Biochemist: This site sets a mixed chemical problem. It is mostly a helical surface where a tryptophan, leucines and alanines sit among arginines, lysines, glutamates and glutamines. A binder has to cover the greasy patch without burying the neighbouring charges unpaired. The target is a DUF2753 family protein from Bowmanella denitrificans, and the binder is a nanobody, numbered sequentially along the chain shown.

Target sequence: MERWQSHIMAGNDCLADRQLWAAIAHYQRAIAEAEQLLDEECDAKAAVTALVVSYHNLADLYSREAEPKLAEGQLRKVHEFVLSAMRHNGNNQAMAQALNWAFTKTYQALVEHYRQYGDGQDCLVPFPTSSQSLH

Starting nanobody: QVQLVESGGGLVQPGGSLRLSCVDSRSIYIDYLQNWYRQAPGKERELVAALLASGRALYADSVKGRFTISRDNAKNTVYLQMRDLKPEDTAVYYCNLDGMGAGLFGPWGQGTQVTVSS

Computed backbone of the complex, before any changes:
Amino acid sequence: MERWQSHIMAGNDCLADRQLWAAIAHYQRAIAEAEQLLDEECDAKAAVTALVVSYHNLADLYSREAEPKLAEGQLRKVHEFVLSAMRHNGNNQAMAQALNWAFTKTYQALVEHYRQYGDGQDCLVPFPTSSQSLH
Amino acid sequence: QVQLVESGGGLVQPGGSLRLSCVDSRSIYIDYLQNWYRQAPGKERELVAALLASGRALYADSVKGRFTISRDNAKNTVYLQMRDLKPEDTAVYYCNLDGMGAGLFGPWGQGTQVTVSS
């Protein structure tokens, strides 16, 4: 957890200082640390949250830099990972709860991305949620 | 499936030059972040250069001004031109596509060894 927090914070600081290279490198490392946390299975909510935040921060970086295709790539990767993980973790209630939260977050992020950048939004219109206008 | 093949490594003296190539046999690379990573013995793999989908290039401070990343759309190839090579540049170099359809870091090739020594 501390290694992940260090990289996510350093990535955020680098992005705020407009150090684009360093921010990308830190967010990529944060993704790798989050994957290791998932493999360790110590805290399902913390590990799943770390993964989603890492991908979404990298996607936000790409959106800020006028790279919407790269942003879409990160948003789809983490959403597809969450969907796959939900199919394989039905017997672990803590993990299933974390993944349900992550599904909502990753799905909402994709819908918002396509609403802002894409014509393919109609093919990916989400199931109704409690609020589709929250972003 | 994406297959990445790195080539162009070798043994060079300090101050020398090499051009690394990364060929993707099946992908349109313009929509992906093209990365070069390197891994020295006993160290973690580190990002060295990145080419954004827009064509903007980014570099680690340790190689800025010495390395140039570029692409040739007709050959489906990404290059890393390395000049003024130093012993600390000794590593296995990997290319990677960080974008759609790949795993979390995308597919990895076998890499190409660069050795800088007198």

Structural biologist: Everything we say about structure or binding here is computed, not measured. In the starting model, the binder's Leu47, Leu58 and Ala60 cover the target's Trp21. Around that patch, the binder's Glu44 pairs with the target's Arg29, and its Arg56 with Glu65. From the third loop, CDR3, Asp98 reaches Gln28, Gln74 and Lys77, while Phe105 lies against Gln28 and Ala32. This is our first baseline.

Biochemist: Take two edits together: Gln34 to Lys in the first loop, CDR1, and Met100 to Tyr in CDR3. Neither original side chain has a steady contact with the target. What happens?

Structural biologist: The design is predicted to bind more tightly than the baseline, so both edits are carried forward. Tyr100 now rests against the target's Arg29 and Ala32, and the binder's Asp31 gains contact with Lys69. Lys34 still has no steady partner. An aromatic ring can cover both an alanine and the carbon chain of an arginine, which may help, but the two edits can't be credited separately.

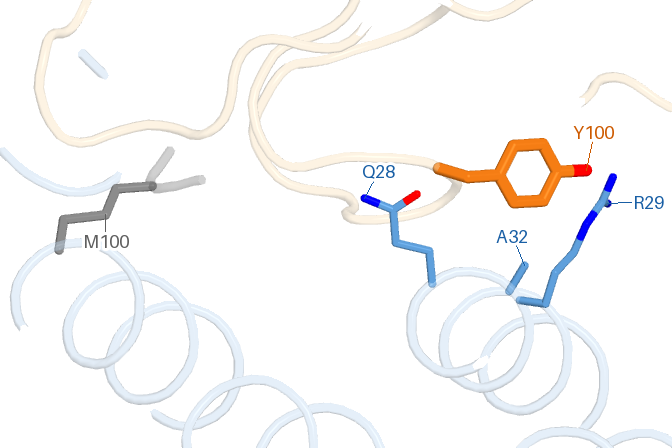
Met100 to Tyr, with the old side chain in gray, the new one in orange and the target's Gln28, Arg29 and Ala32 in blue, the old binder being laid onto the new pose. These views use one predicted model apiece and draw its polar contacts as dashes; the discussion ignores those that don't recur across predictions.

Biochemist: Next is Arg56 to Lys, in the second loop, CDR2. It keeps the positive charge. Is that enough for the target's Glu65?

Structural biologist: Not according to the prediction: the edit is expected to hurt, and the baseline keeps Arg56. Both side chains form a salt bridge with Glu65, so the listed contact survives. Arginine spreads its charge over a broader group with more hydrogen-bonding capacity than lysine's amine, and that may be what is missed.

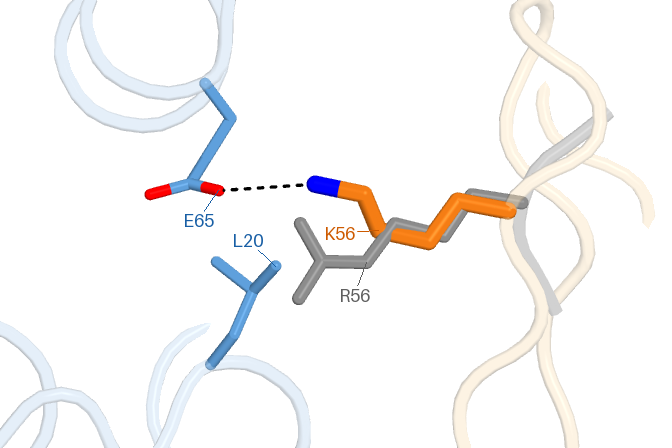
Arg56 to Lys, shown with the target's Leu20 and Glu65.

Biochemist: What if Arg56 becomes Ile while Leu52, also in CDR2, becomes Gln?

Structural biologist: That pair is predicted to diminish binding severely, and neither edit is kept. In the baseline, Leu52 packs against the target's Glu67 and Leu70, and Arg56 pairs with Glu65. The model finds no trustworthy placement for the variant, so there are no new contacts to interpret. Ile cannot replace the lost charge, and Gln is a more polar partner for Leu70; either could contribute, but the pair doesn't say how much.

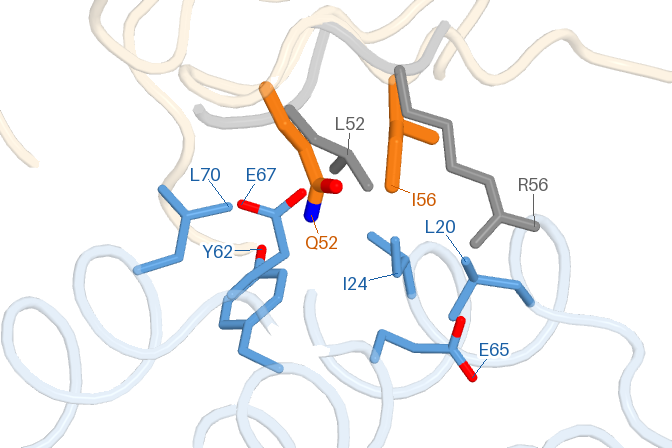
Leu52 to Gln and Arg56 to Ile, with the variant laid onto the earlier design's pose near the target's Leu20, Ile24, Tyr62, Glu65, Glu67 and Leu70.

Biochemist: Now Leu52 to Phe on its own, a larger side chain that is still hydrophobic.

Structural biologist: This design is predicted to bind more weakly, so Leu52 stays. Yet Phe52 touches more of the target: Leu20, Ile24 and Tyr62 as well as the original Glu67 and Leu70. Arg56 also gains a hydrogen bond to the backbone of Glu65. The contact list therefore doesn't explain the loss. One possibility is that the bulkier ring fits at some cost the list doesn't show.

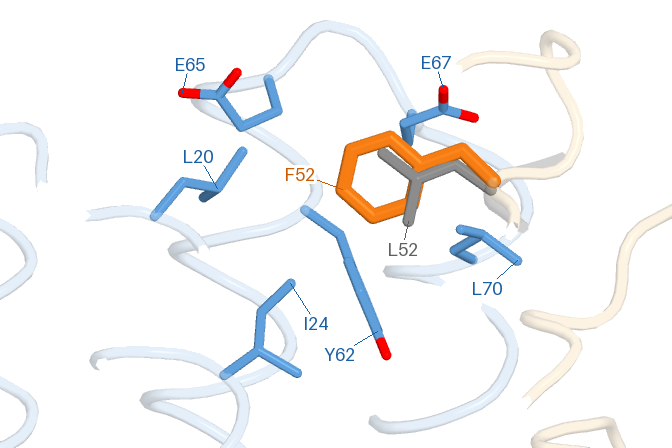
Leu52 to Phe, shown with the target's Leu20, Ile24, Tyr62, Glu65, Glu67 and Leu70.

Biochemist: Gly99 to Ala, in CDR3, adds a single methyl group. How does it fare?

Structural biologist: It is predicted to weaken binding by a large margin, and the baseline keeps Gly99. The glycine only grazes the target's Gln28, and the alanine has no steady contact, so direct contacts can't account for so big a drop. Glycine allows backbone shapes that alanine resists, so the loop itself may be disturbed, though that remains a guess.

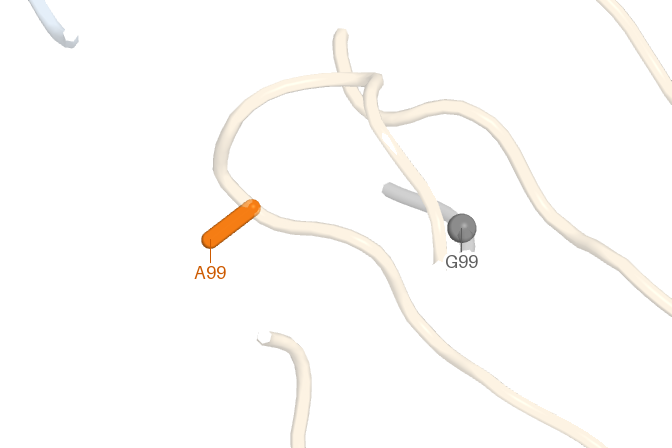
Gly99 to Ala, with the old binder laid onto the new pose and no target residue close enough to be drawn.

Biochemist: Back in CDR2, Leu58 sits over the target's Leu20 and Trp21. Suppose it is trimmed to Val.

Structural biologist: The edit is predicted to boost binding, and Val58 joins the baseline. It still packs on both Leu20 and Trp21. Elsewhere, the backbone of Leu47 gains a hydrogen bond to Trp21, and Phe105 gains contact with Gln28. A smaller hydrophobic side chain may let the neighbouring parts settle closer while keeping the patch covered.

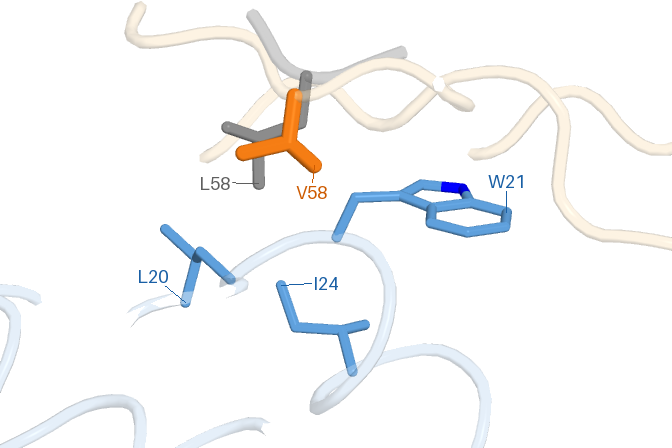
Leu58 to Val, shown with the target's Leu20, Trp21 and Ile24.

Biochemist: The next design has two edits, Leu52 to Ser in CDR2 and Asp98 to Phe in CDR3. Does the interface tolerate them?

Structural biologist: The prediction says no: binding is expected to be far weaker, and both edits are dropped. Leu52 had been packing on Glu67 and Leu70, and Asp98 had been hydrogen bonding to Gln74. No reliable pose emerges for the variant. The pair removes a greasy contact and an acidic group at once, so the damage can't be assigned to either edit.

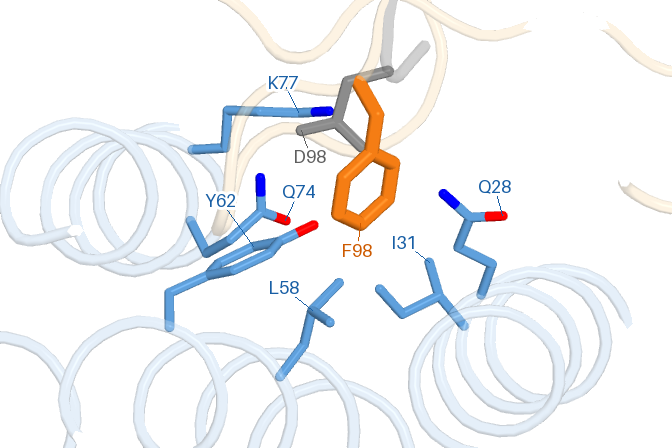
Asp98 to Phe, with the variant laid onto the earlier design's pose near the target's Gln28, Ile31, Leu58, Tyr62, Gln74 and Lys77.

Biochemist: Tyr59 to Phe, at the end of CDR2, removes just a hydroxyl. What changes?

Structural biologist: Predicted binding stays about the same, so the baseline is unchanged. Both rings make only slight contact with the target's Trp21, which suggests the hydroxyl does little here. Arg56 picks up a hydrogen bond to the backbone of Glu65 and a salt bridge with Glu67, but no overall gain is predicted.

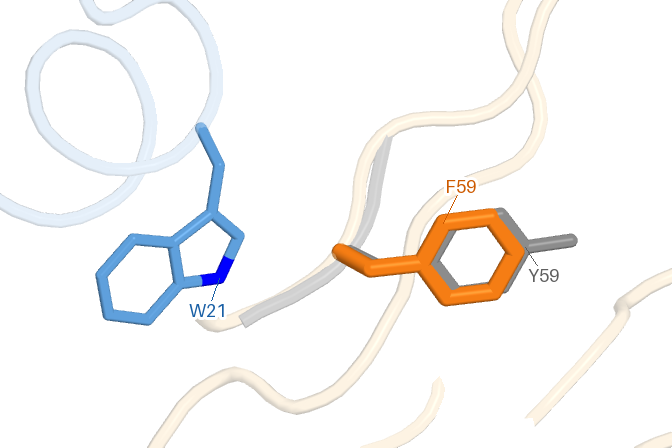
Tyr59 to Phe, shown with the target's Trp21.

Biochemist: Consider another CDR2 pair: Leu52 to Ile, and Ser54 to Arg. In the baseline, Ser54 hydrogen bonds to the target's Glu67.

Structural biologist: Together they are predicted to weaken binding greatly, and neither is adopted. Ser54 meets Glu67 through both its backbone and its side chain, next to Leu52's packing on Glu67 and Leu70. The variant gives no dependable pose. An arginine could in principle attract Glu67, but it is much larger than serine and may not fit. Ile52 changed at the same time, so the cause stays open.

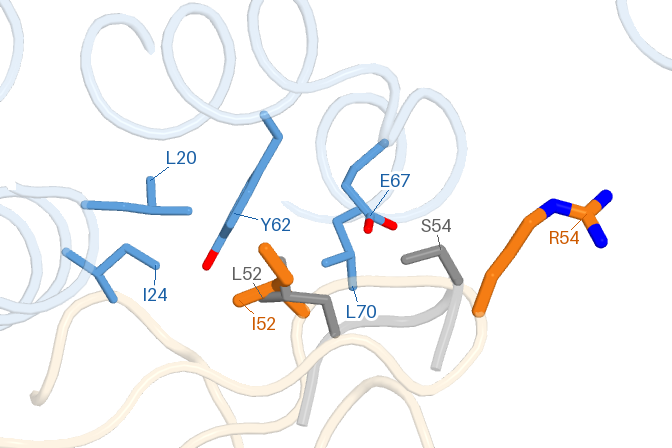
Ser54 to Arg and Leu52 to Ile, with the variant laid onto the earlier design's pose near the target's Leu20, Ile24, Tyr62, Glu67 and Leu70.

Biochemist: In CDR3, what does Gly103 to His do?

Structural biologist: Very little: the design is predicted to bind about as well as the baseline, which keeps Gly103. The glycine lies at the fringe of the target's Lys77, while the histidine just reaches Glu35. Trading one marginal contact for another fits a neutral result.

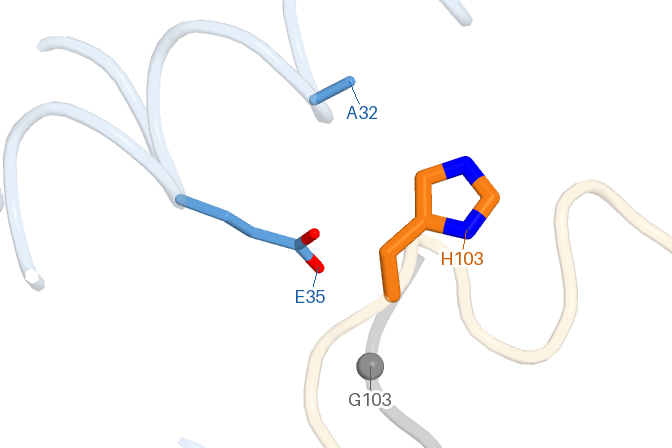
Gly103 to His, with the old binder laid onto the new pose near the target's Ala32 and Glu35.

Biochemist: Further along CDR3, Phe105 packs on the target's Gln28 and Ala32. Replace it with Asn.

Structural biologist: This one is predicted to bind more tightly, and Asn105 enters the baseline. Its side chain hydrogen bonds to the backbone of Ala32 and to Glu35 and Gln36, and it still packs on Ala32. Nearby, Leu104 gains contact with Arg29, and Asp98 now hydrogen bonds to Gln28 instead of Gln74. A small amide probably suits this polar stretch better than a greasy ring.

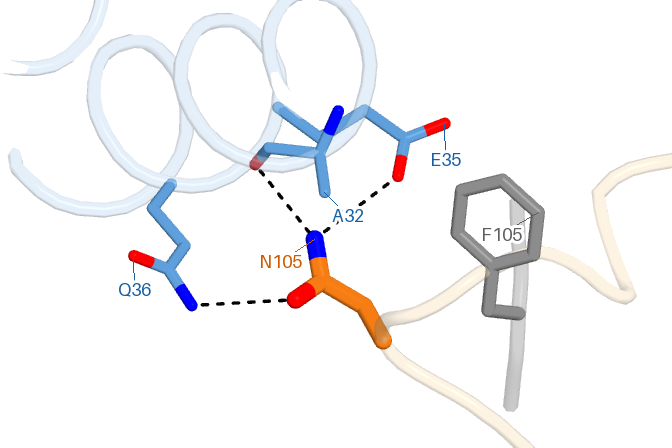
Phe105 to Asn, with the old binder laid onto the new pose near the target's Ala32, Glu35 and Gln36.

Biochemist: Then Gly101 to Tyr, a big increase in size within CDR3.

Structural biologist: No real change in binding is predicted, and Gly101 remains. The glycine hardly meets the target's Lys77, and the tyrosine finds no steady contact at all. It may simply point away from the interface.

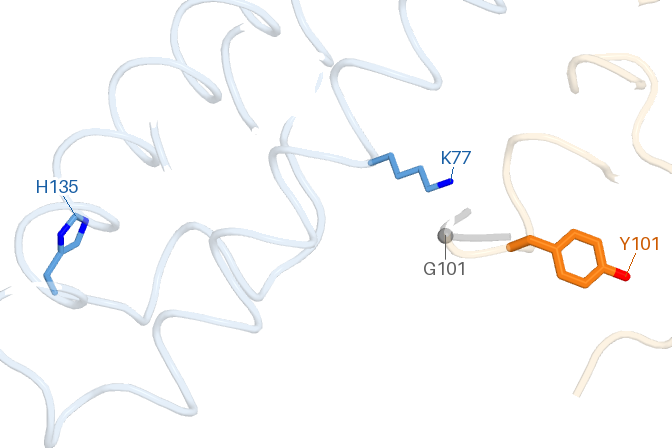
Gly101 to Tyr, shown with the target's Lys77 and His135.

Biochemist: Two more edits come as a pair: Val58 to Trp over the greasy patch, and Tyr100 to His in CDR3.

Structural biologist: Together they are expected to hurt, so Val58 and Tyr100 stay. Trp58 still packs on Trp21 but no longer on Leu20. Ala50 and Leu52 move onto Trp21, while Asn35 and Tyr37 lose their hydrogen bonds to Gln28, and Leu47 loses its backbone bond to Trp21. His100, like Tyr100, only skims Lys77. The large indole may crowd the patch, but the pair doesn't isolate its effect.

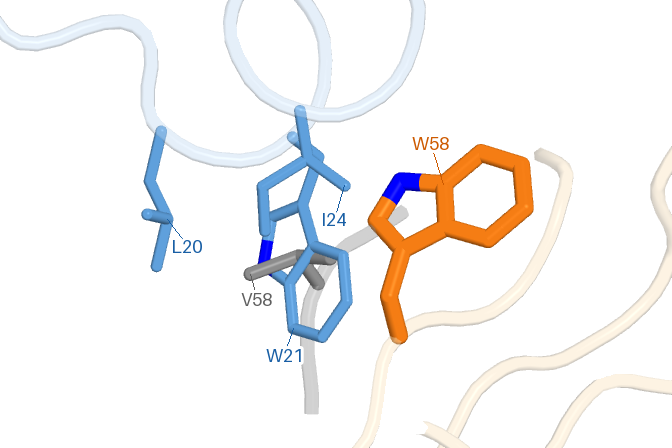
Val58 to Trp, shown with the target's Leu20, Trp21 and Ile24.

Biochemist: What about Leu52 to Trp alone?

Structural biologist: Binding is predicted to be much weaker, and Leu52 is retained. Trp52 contacts Trp21, Tyr62 and Glu65 in addition to Glu67 and Leu70, but the whole pose shifts. Asn35 and Tyr37 lose their hydrogen bonds to Gln28, and Leu47 loses its backbone bond to Trp21. Some new contacts form, including one from Asn35 to Trp21. The likely problem is size: making room for the indole seems to disturb the rest of the interface.

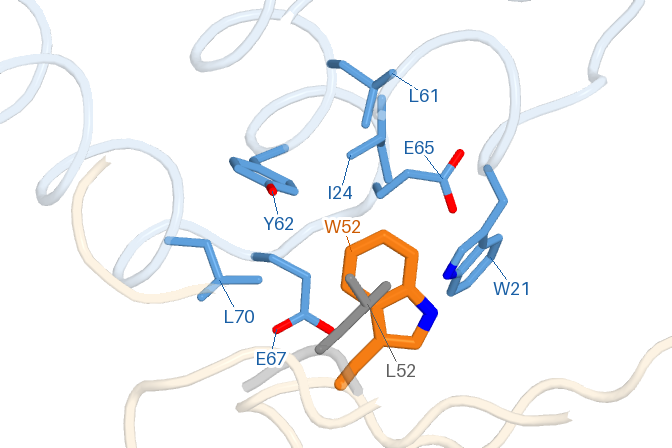
Leu52 to Trp, shown with the target's Trp21, Ile24, Leu61, Tyr62, Glu65, Glu67 and Leu70.

Biochemist: Tyr100 to Met restores the starting residue at that position, with the other adopted edits in place. Does it matter?

Structural biologist: Hardly, by this prediction: binding is about level with the baseline, which keeps Tyr100. In the current pose Tyr100 only brushes Lys77, and Met100 has no steady contact. Asp98 gains a salt bridge with Lys77. With so little contact at stake, a neutral result is unsurprising.

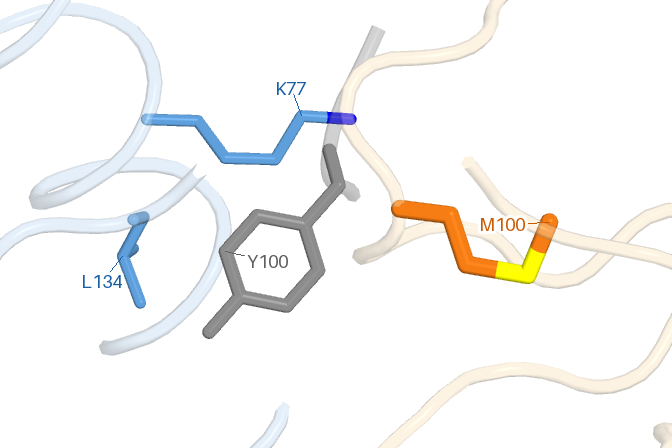
Tyr100 to Met, shown with the target's Lys77 and Leu134.

Biochemist: Asp98 to Leu now tests that acidic position alone.

Structural biologist: It is predicted to diminish binding drastically, so Asp98 stays. The aspartate hydrogen bonds to and packs on the target's Gln28. With leucine, the model offers no pose to rely on. Leucine can't form that side-chain hydrogen bond, and it also removes a negative charge near Lys77, so the loss is plausibly one of polarity and charge.

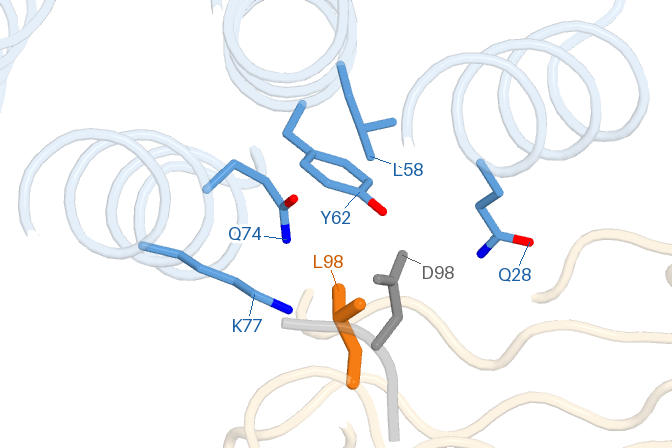
Asp98 to Leu, with the variant laid onto the earlier design's pose near the target's Gln28, Leu58, Tyr62, Gln74 and Lys77.

Biochemist: And Tyr100 to Phe, which keeps the ring but drops the hydroxyl?

Structural biologist: It comes out predicted to bind about equally well, and the baseline stands. Phe100 loses even the slight touch on Lys77. Asp98's hydrogen bond to Gln28 is also missing from this model, and the contacts don't show why that carries no predicted penalty.

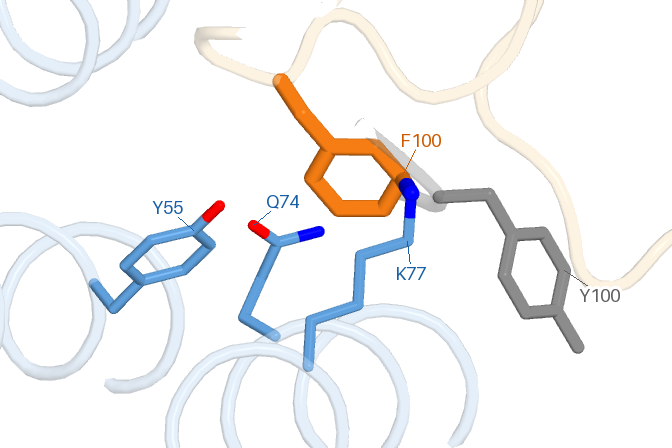
Tyr100 to Phe, with the old binder laid onto the new pose near the target's Tyr55, Gln74 and Lys77.

Biochemist: Which design finishes as the overall best?

Structural biologist: The one carrying Lys34, Tyr100, Val58 and Asn105. It is predicted to bind far more tightly than the starting nanobody.

Final nanobody: QVQLVESGGGLVQPGGSLRLSCVDSRSIYIDYLKNWYRQAPGKERELVAALLASGRAVYADSVKGRFTISRDNAKNTVYLQMRDLKPEDTAVYYCNLDGYGAGLNGPWGQGTQVTVSS

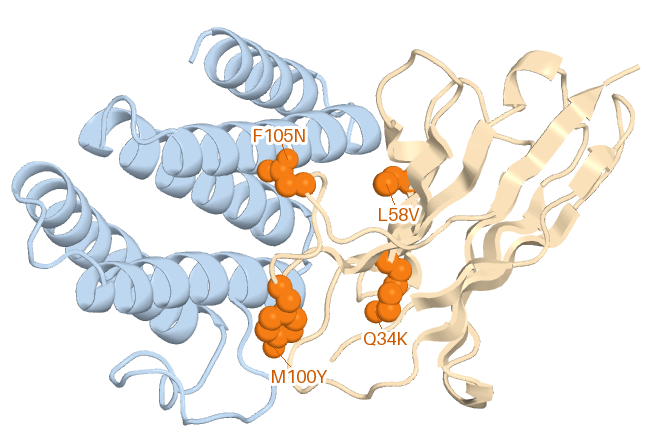
The whole final complex, with the target in pale blue, the binder in pale orange and the side chains that differ from the start as orange spheres.

Biochemist: So what does this target want from a binder?

Structural biologist: The predictions favor compact hydrophobic side chains over the greasy patch. Val58 does better than Leu58 against Leu20 and Trp21, and Leu52 suits Glu67 and Leu70 better than Phe or Trp does. Gln, Ser and Ile at position 52 were only tried alongside other edits, so their own effects are unknown, as is that of Trp58.

Around that patch, the predictions favor matched polar groups. Arg56 is preferred to Lys opposite Glu65, and Asp98 to Leu beside Gln28. Asn105 is preferred to Phe where Ala32's backbone, Glu35 and Gln36 can be hydrogen bonded. Glu44 pairs with Arg3 and Arg29, and Ser54 with Glu67; both look useful, though neither was tested alone.

Gly99 is best left as it is, even though its contacts don't say why. Positions 59, 101 and 103 tolerate the single changes tried, and 100 accepts Tyr, Met or Phe. Lys34 arrived with Tyr100, so its own value is unsettled. The things to avoid are extra bulk at 52 and a greasy side chain at 98. More contacts alone don't promise tighter predicted binding: Phe52 and Trp52 both touch more of the target, and both are predicted to do worse.